# Shaping a minibinder against SdhE

The starting design is an 82-residue helical minibinder that lies against an arginine-rich helix of its target, the FAD assembly factor SdhE from Betaproteobacteria.

Target sequence: MHADAPFRDTSVGDPSLEGLDGARALDERQHSRIRWRSRRGLLENDLFIQRFFQRHGEHLTVAHARGIYALMDLADNDLLDLLLERRDVPVTDHQDEARLVLALLRQS

Starting design: SFRFLKGLSPQARRIMERLLRRLKREYGSNFSPSDFERVFDEVVKEAIKEEGVSKAVLKELNNVGEEMYVYIKEVKRYLRNQ

A model of the two together, with the target as the first chain:
Amino acid sequence: MHADAPFRDTSVGDPSLEGLDGARALDERQHSRIRWRSRRGLLENDLFIQRFFQRHGEHLTVAHARGIYALMDLADNDLLDLLLERRDVPVTDHQDEARLVLALLRQS
Amino acid sequence: SFRFLKGLSPQARRIMERLLRRLKREYGSNFSPSDFERVFDEVVKEAIKEEGVSKAVLKELNNVGEEMYVYIKEVKRYLRNQ
Repeated sequence: MHADAPFRDTSVGDPSLEGLDGARALDERQHSRIRWRSRRGLLENDLFIQRFFQRHGEHLTVAHARGIYALMDLADNDLLDLLLERRDVPVTDHQDEARLVLALLRQS
Repeated sequence: SFRFLKGLSPQARRIMERLLRRLKREYGSNFSPSDFERVFDEVVKEAIKEEGVSKAVLKELNNVGEEMYVYIKEVKRYLRNQ
């Protein structure tokens, strides 16, 4: 399997989220950007992510987006280990937001 | 729109033109954002397999793909809210 370059930009997050309250709803551009950037090349990850956006995409907040971007910084195999409950979220500035999103991603 | 193709390297432009032709052939002018995502991924994977694509060209493709996707979503939401 080739690297995941076509599905993920190497950019880190969305600067338009800086300083915003975590409870604030995403605007259209923020939502579209994060949806586009959350596509991965590993099928297993993409199935979890697709389901997540189908269930929660219309109601995402800035806190969700910060959590999503924190998780999207992981390599595909590391993210899969989290999704399959093999590891917990690593220590990060956005650990609480990442754990919130991870719980939603794991929901059956 | 063809404005999204300005400034692309020759390879990136050809790949995006293939995307647009496939979208038109399969859906005409009536494709969803999800259709765009799927066809984009298919065309880029084909290009990687058939000719190889450098990191620089992949970055061009992801950037223009994002701009088009954001635009498509904005237009579709606007029309739905009319």

Binder helices 2 and 3 gather around the target's W36, meeting it with F36, E37, F40, N62, E66 and Y69. Nearby, binder acids form salt bridges with target arginines: E37 with R35, D41 with R39, E66 with R33 and R37, and E74 with R29. All structures here are predicted, and every verdict on binding is computed from them rather than measured.

## Step 1: K45→M + G65→F

In binder helix 2, K45 rests against the target's F7, while G65 in helix 3 grazes the target's W36. The variant is a poorer predicted binder than the start. It has no reliable placement on the target, possibly because phenylalanine crowds W36, though either change could be responsible.

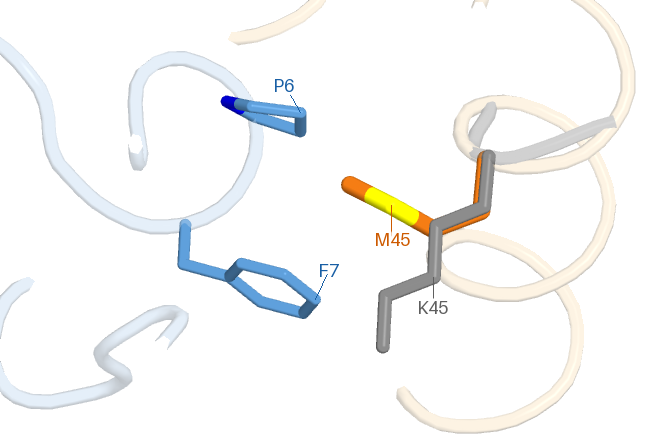
K45→M near target P6 and F7, overlaid on the earlier pose, with the old side chain gray, the new one orange and target residues blue. Each close-up shows one of several predicted models, with close polar atoms joined by dashes; a bond that most other predictions lack is treated as absent in the text.

## Step 2: I48→R

I48, in binder helix 2, touches the target's P6. With arginine here, the design is expected to be a weaker binder. Its position on the target becomes uncertain, and a charged side chain may be a poor partner for the nonpolar proline ring.

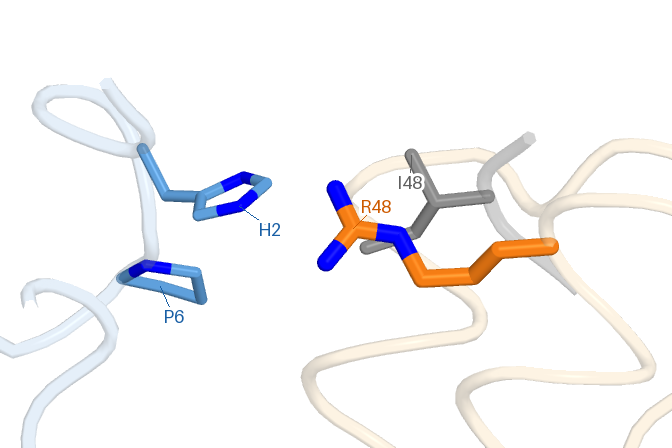
I48→R beside target H2 and P6.

## Step 3: K73→T

K73, in binder helix 4, only brushes the target's H31 and S32. Threonine gives a far better predicted binder, which becomes the best design so far. T73 settles against S32, while binder E66 gains packing with target R37 and binder E37 loses it with W36. Removing a long, positive side chain probably eases the approach to a positive helix.

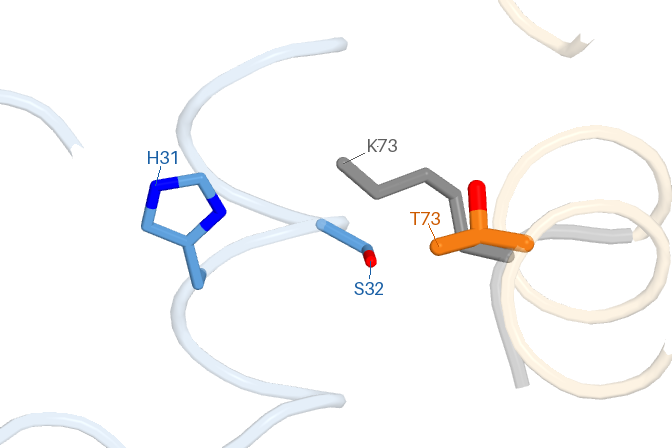
K73→T beside target H31 and S32.

## Step 4: G65→A + R77→E

Binder G65 hardly reaches the target's W36, and R77 in helix 4 forms a salt bridge with the target's E28. The result is a better predicted binder, and both changes are carried forward with T73.

A65 now lies against W36, while E77 has no lasting partner. The binder shifts: its E37 trades a bridge to R35 for one to R39, its N62 hydrogen-bonds to W36, its E67 pairs with R33, and packing against target F7 is lost. The added methyl may fill a small gap, but neither change is tested alone.

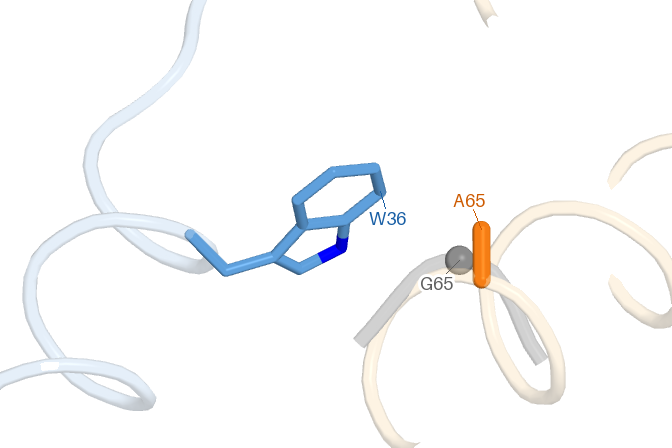
G65→A beside target W36.

## Step 5: N62→M

N62, in binder helix 3, hydrogen-bonds to the target's W36. Methionine makes a poorer predicted binder than the best design so far. It still touches W36, but nonpolar contact apparently does not repay the lost hydrogen bond.

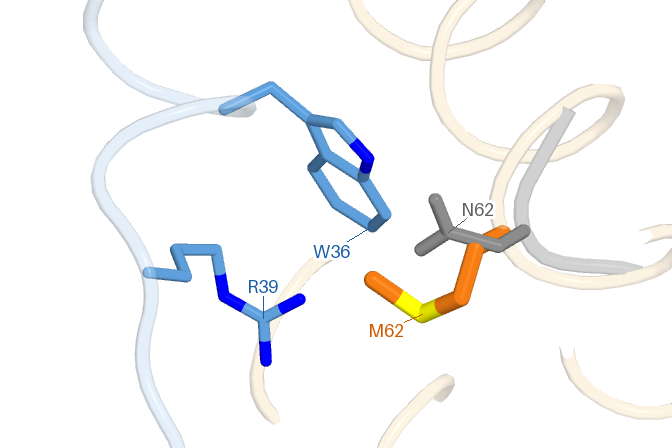
N62→M with target W36 and R39.

## Step 6: N62→L

Leucine now replaces the same hydrogen-bonding asparagine. This design is expected to be a weaker binder. L62 only skims W36, and since leucine is close to asparagine in size, the polar group seems to be what matters.

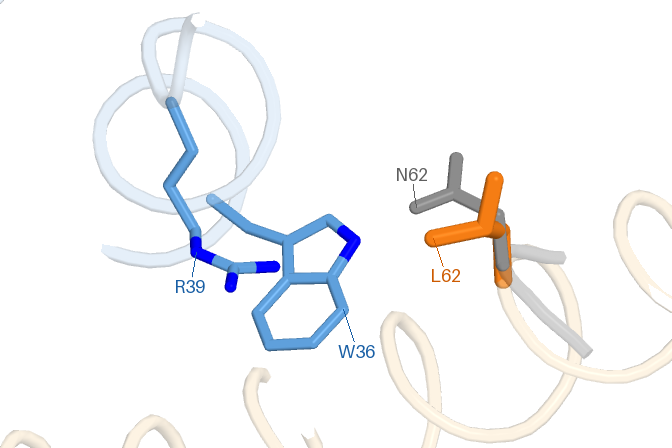
N62→L with target W36 and R39.

## Step 7: A65→Q

The methyl of binder A65 sits against the target's W36. Glutamine yields a far poorer predicted binder. No dependable bound arrangement emerges, which suggests that the space beside the tryptophan cannot hold a long side chain.

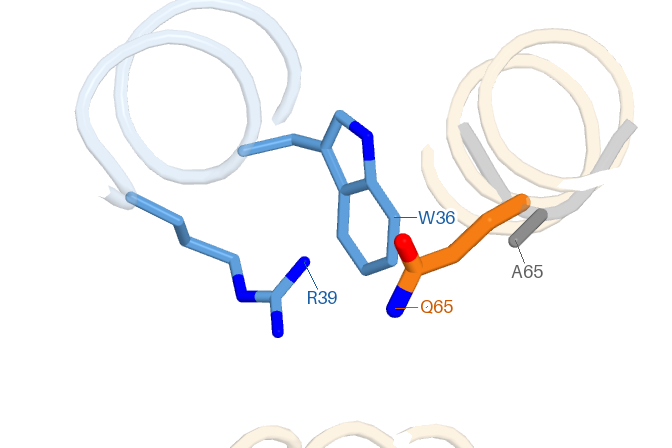
A65→Q overlaid on the earlier pose, with target W36 and R39.

## Step 8: V70→M

V70, in binder helix 3, nestles among the target's R29, S32 and R33. A much weaker binder is expected with methionine. M70 touches the same residues, so the contacts alone do not explain the loss. The binder does shift, perhaps to accommodate the longer chain.

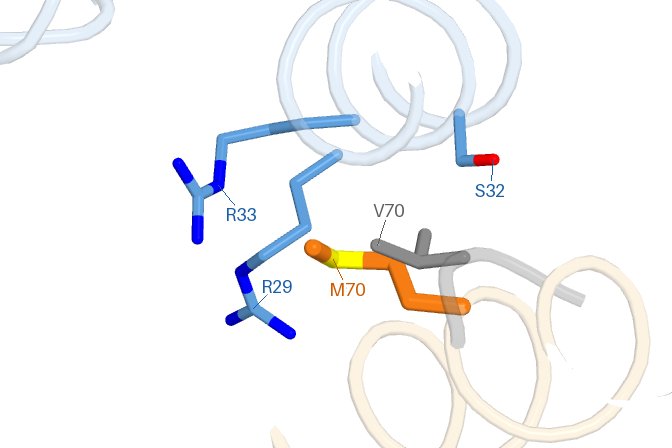
V70→M among target R29, S32 and R33.

## Step 9: N63→D + A65→G

In binder helix 3, N63 has no consistent target partner and A65 leans on the target's W36. Together the changes make a far poorer predicted binder. D63 stays unengaged and G65 scarcely reaches W36. The binder moves, gaining contacts with target R35 and S32 but losing, among others, its N62 hydrogen bond and E67 salt bridge. The missing methyl is a plausible cause, although D63 may contribute.

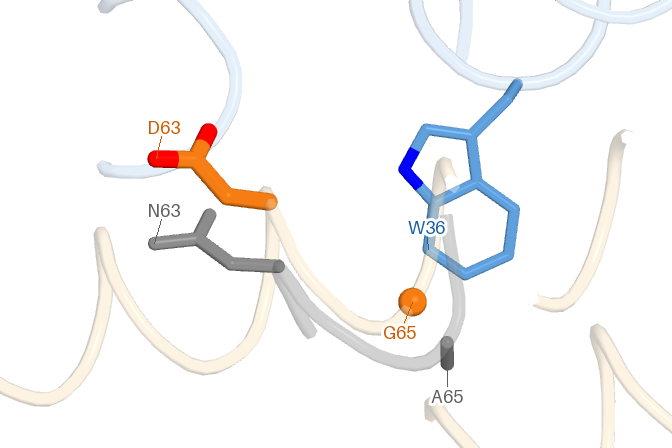
A65→G and N63→D, with target W36.

## Step 10: E37→D + E66→K

Binder E37 pairs with target R39, binder E66 pairs with target R33 and R37, and both touch W36. The variant is expected to be a much weaker binder. It finds no convincing position, probably because lysine puts positive charge beside arginines. The shorter acid at 37 may add to the cost.

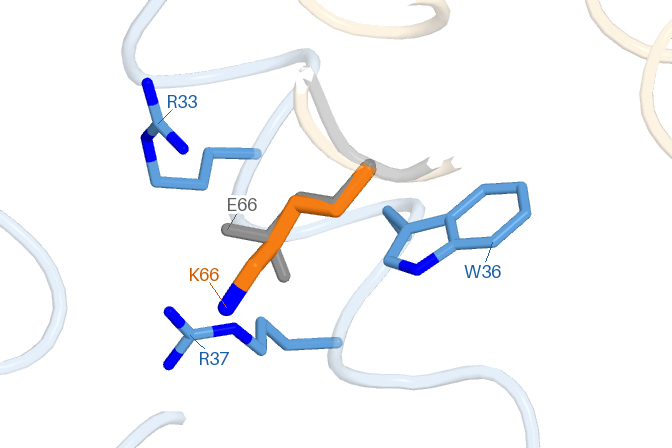
E66→K overlaid on the earlier pose, with target R33, W36 and R37.

## Step 11: N62→K

Lysine takes the place of binder N62, the hydrogen-bond partner of target W36. Predicted binding is essentially unchanged, and N62 stays. K62 makes a backbone hydrogen bond with W36, and keeping such a bond may be why it fares better than methionine or leucine.

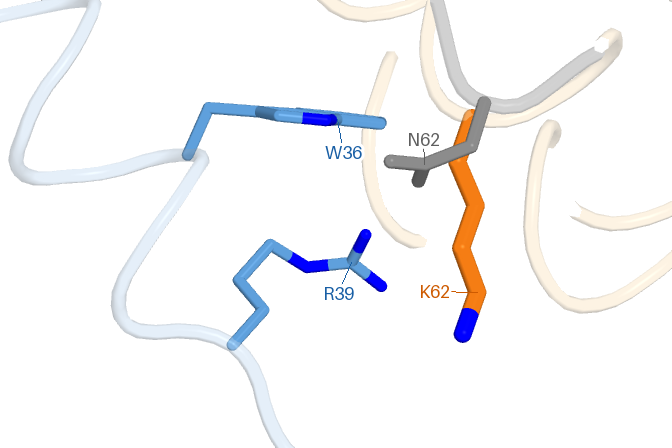
N62→K with target W36 and R39.

## Step 12: F40→Y + V70→T

F40, in binder helix 2, contacts target W36, and binder V70 contacts target R29, S32 and R33. This pair produces a far poorer predicted binder. Y40 still meets W36, but T70 keeps only S32. The shifted binder gains contacts elsewhere, including a bridge from its E74 to R29, while its E66 and E67 loosen their hold on R33. Polar threonine may be a poor substitute for valine, though tyrosine's hydroxyl could also matter.

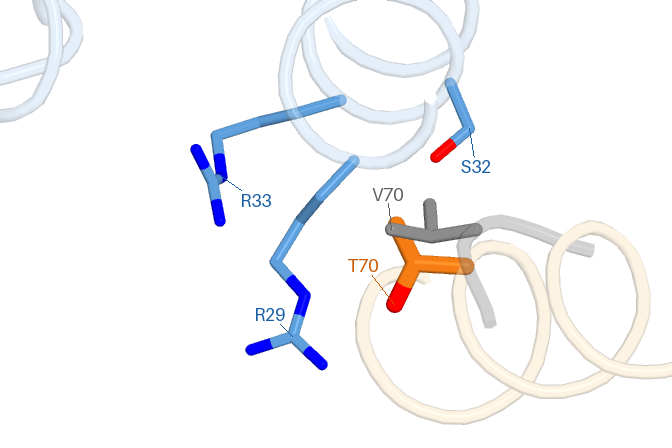
V70→T among target R29, S32 and R33.

## Step 13: E66→D + V70→P

Binder E66 bridges to target R33 and R37, and V70, a turn along the helix, touches target R29, S32 and R33. The design is expected to be a far weaker binder. Its placement is unreliable. Proline may distort helix 3, and aspartate may fall short of the arginines.

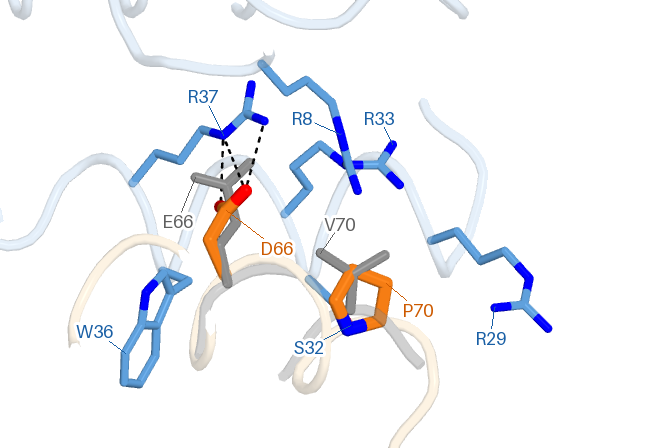
E66→D and V70→P, with target residues including R29, S32, R33, W36 and R37.

## Step 14: E37→Y + A65→R

Binder E37 and A65 both touch target W36, and E37 also pairs with target R39. Replacing them gives a much poorer predicted binder, with no trustworthy bound structure. Tyrosine cannot form the salt bridge, and arginine probably overfills position 65, as glutamine seems to.

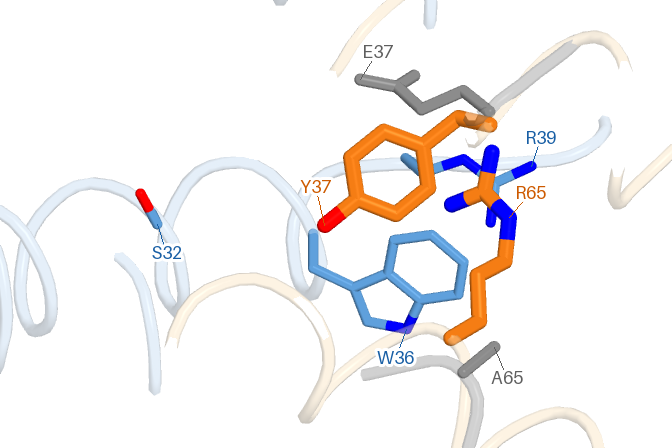
E37→Y and A65→R overlaid on the earlier pose, with target S32, W36 and R39.

## Step 15: E66→W

Binder E66, which lies along target W36 and pairs with R33 and R37, now changes alone. Tryptophan is expected to make a far weaker binder. No clear docking position remains, likely because a bulky, neutral ring replaces the charge that the arginines favor.

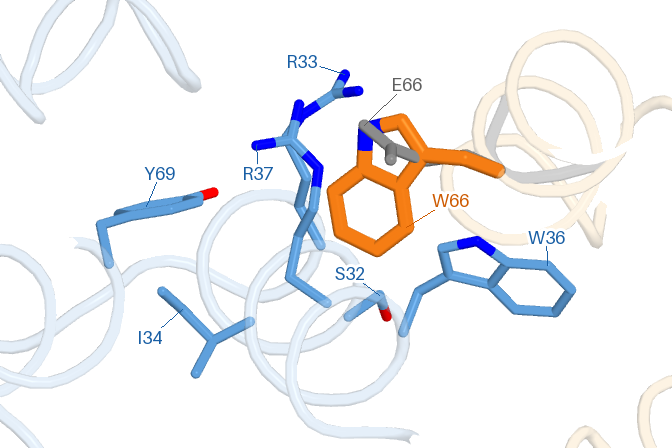
E66→W overlaid on the earlier pose, with target residues including R33, W36 and R37.

## Step 16: F40→V + E66→D

Binder F40 and E66 both contact target W36, with E66 also reaching R33 and R37. Shortening both leaves a far poorer predicted binder that cannot be placed with confidence. Less cover for the tryptophan, a shorter reach for the acid, or both could explain this.

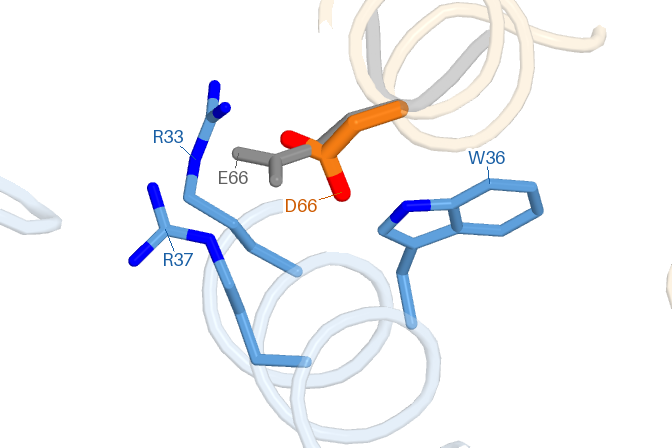
E66→D overlaid on the earlier pose, with target R33, W36 and R37.

## Step 17: A65→S + E66→Q

Binder A65 and E66 adjoin target W36, and E66 supplies the charge that meets R33 and R37. The variant is a poorer predicted binder. Both new residues touch W36, but the binder shifts and Q66 loses the arginines. Glutamine has nearly glutamate's shape, so lost charge is the likely cause, though serine's share is unknown.

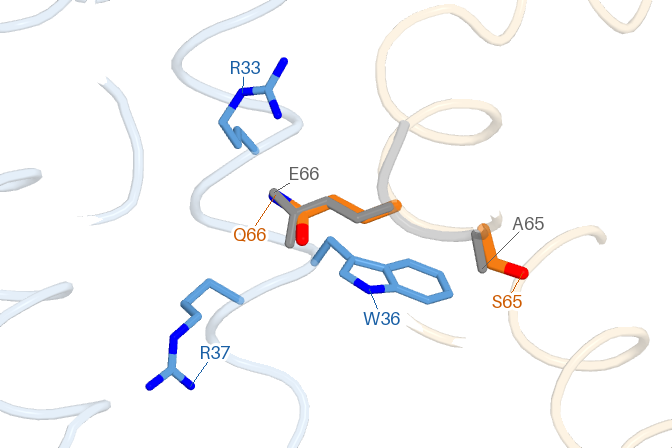
E66→Q and A65→S, with target R33, W36 and R37.

## The resulting design

The best design overall carries K73→T + G65→A + R77→E. It is a far better predicted binder than the start, and its interface is modelled with confidence.

Final sequence: SFRFLKGLSPQARRIMERLLRRLKREYGSNFSPSDFERVFDEVVKEAIKEEGVSKAVLKELNNVAEEMYVYITEVKEYLRNQ

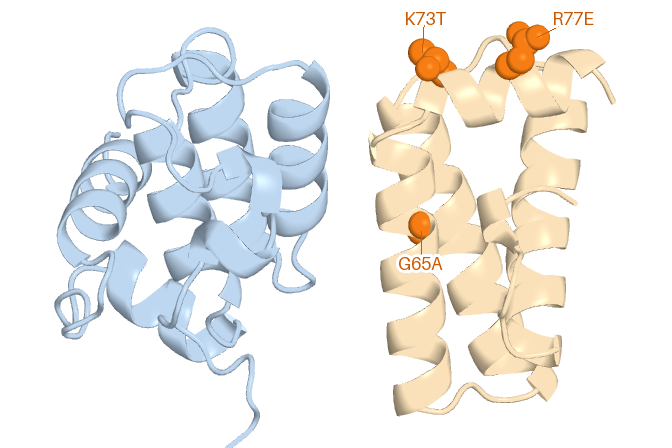
The final complex, with the target pale blue, the binder pale orange and the side chains that differ from the start as orange spheres.

## What SdhE wants from a binder

The predictions favor a close fit around the target's W36. Aromatic binder residues F36, F40 and Y69 surround it, together with a small alanine at 65 and a residue at 62 that preserves a hydrogen bond, either asparagine or lysine.

Around this core, they favor acids facing the target's arginines: binder E37 and D41 for R39, E67 for R33, and especially E66 for R33 and R37. Compact, nonpolar valine suits position 70, with binder Y71 beside it against target R29, and threonine is preferred to lysine at 73.

The predictions argue against long side chains at 65, methionine or leucine at 62, and methionine at 70. They also favor leaving E66 alone, since every variant that replaces it, singly or alongside another change, is expected to be a weaker binder.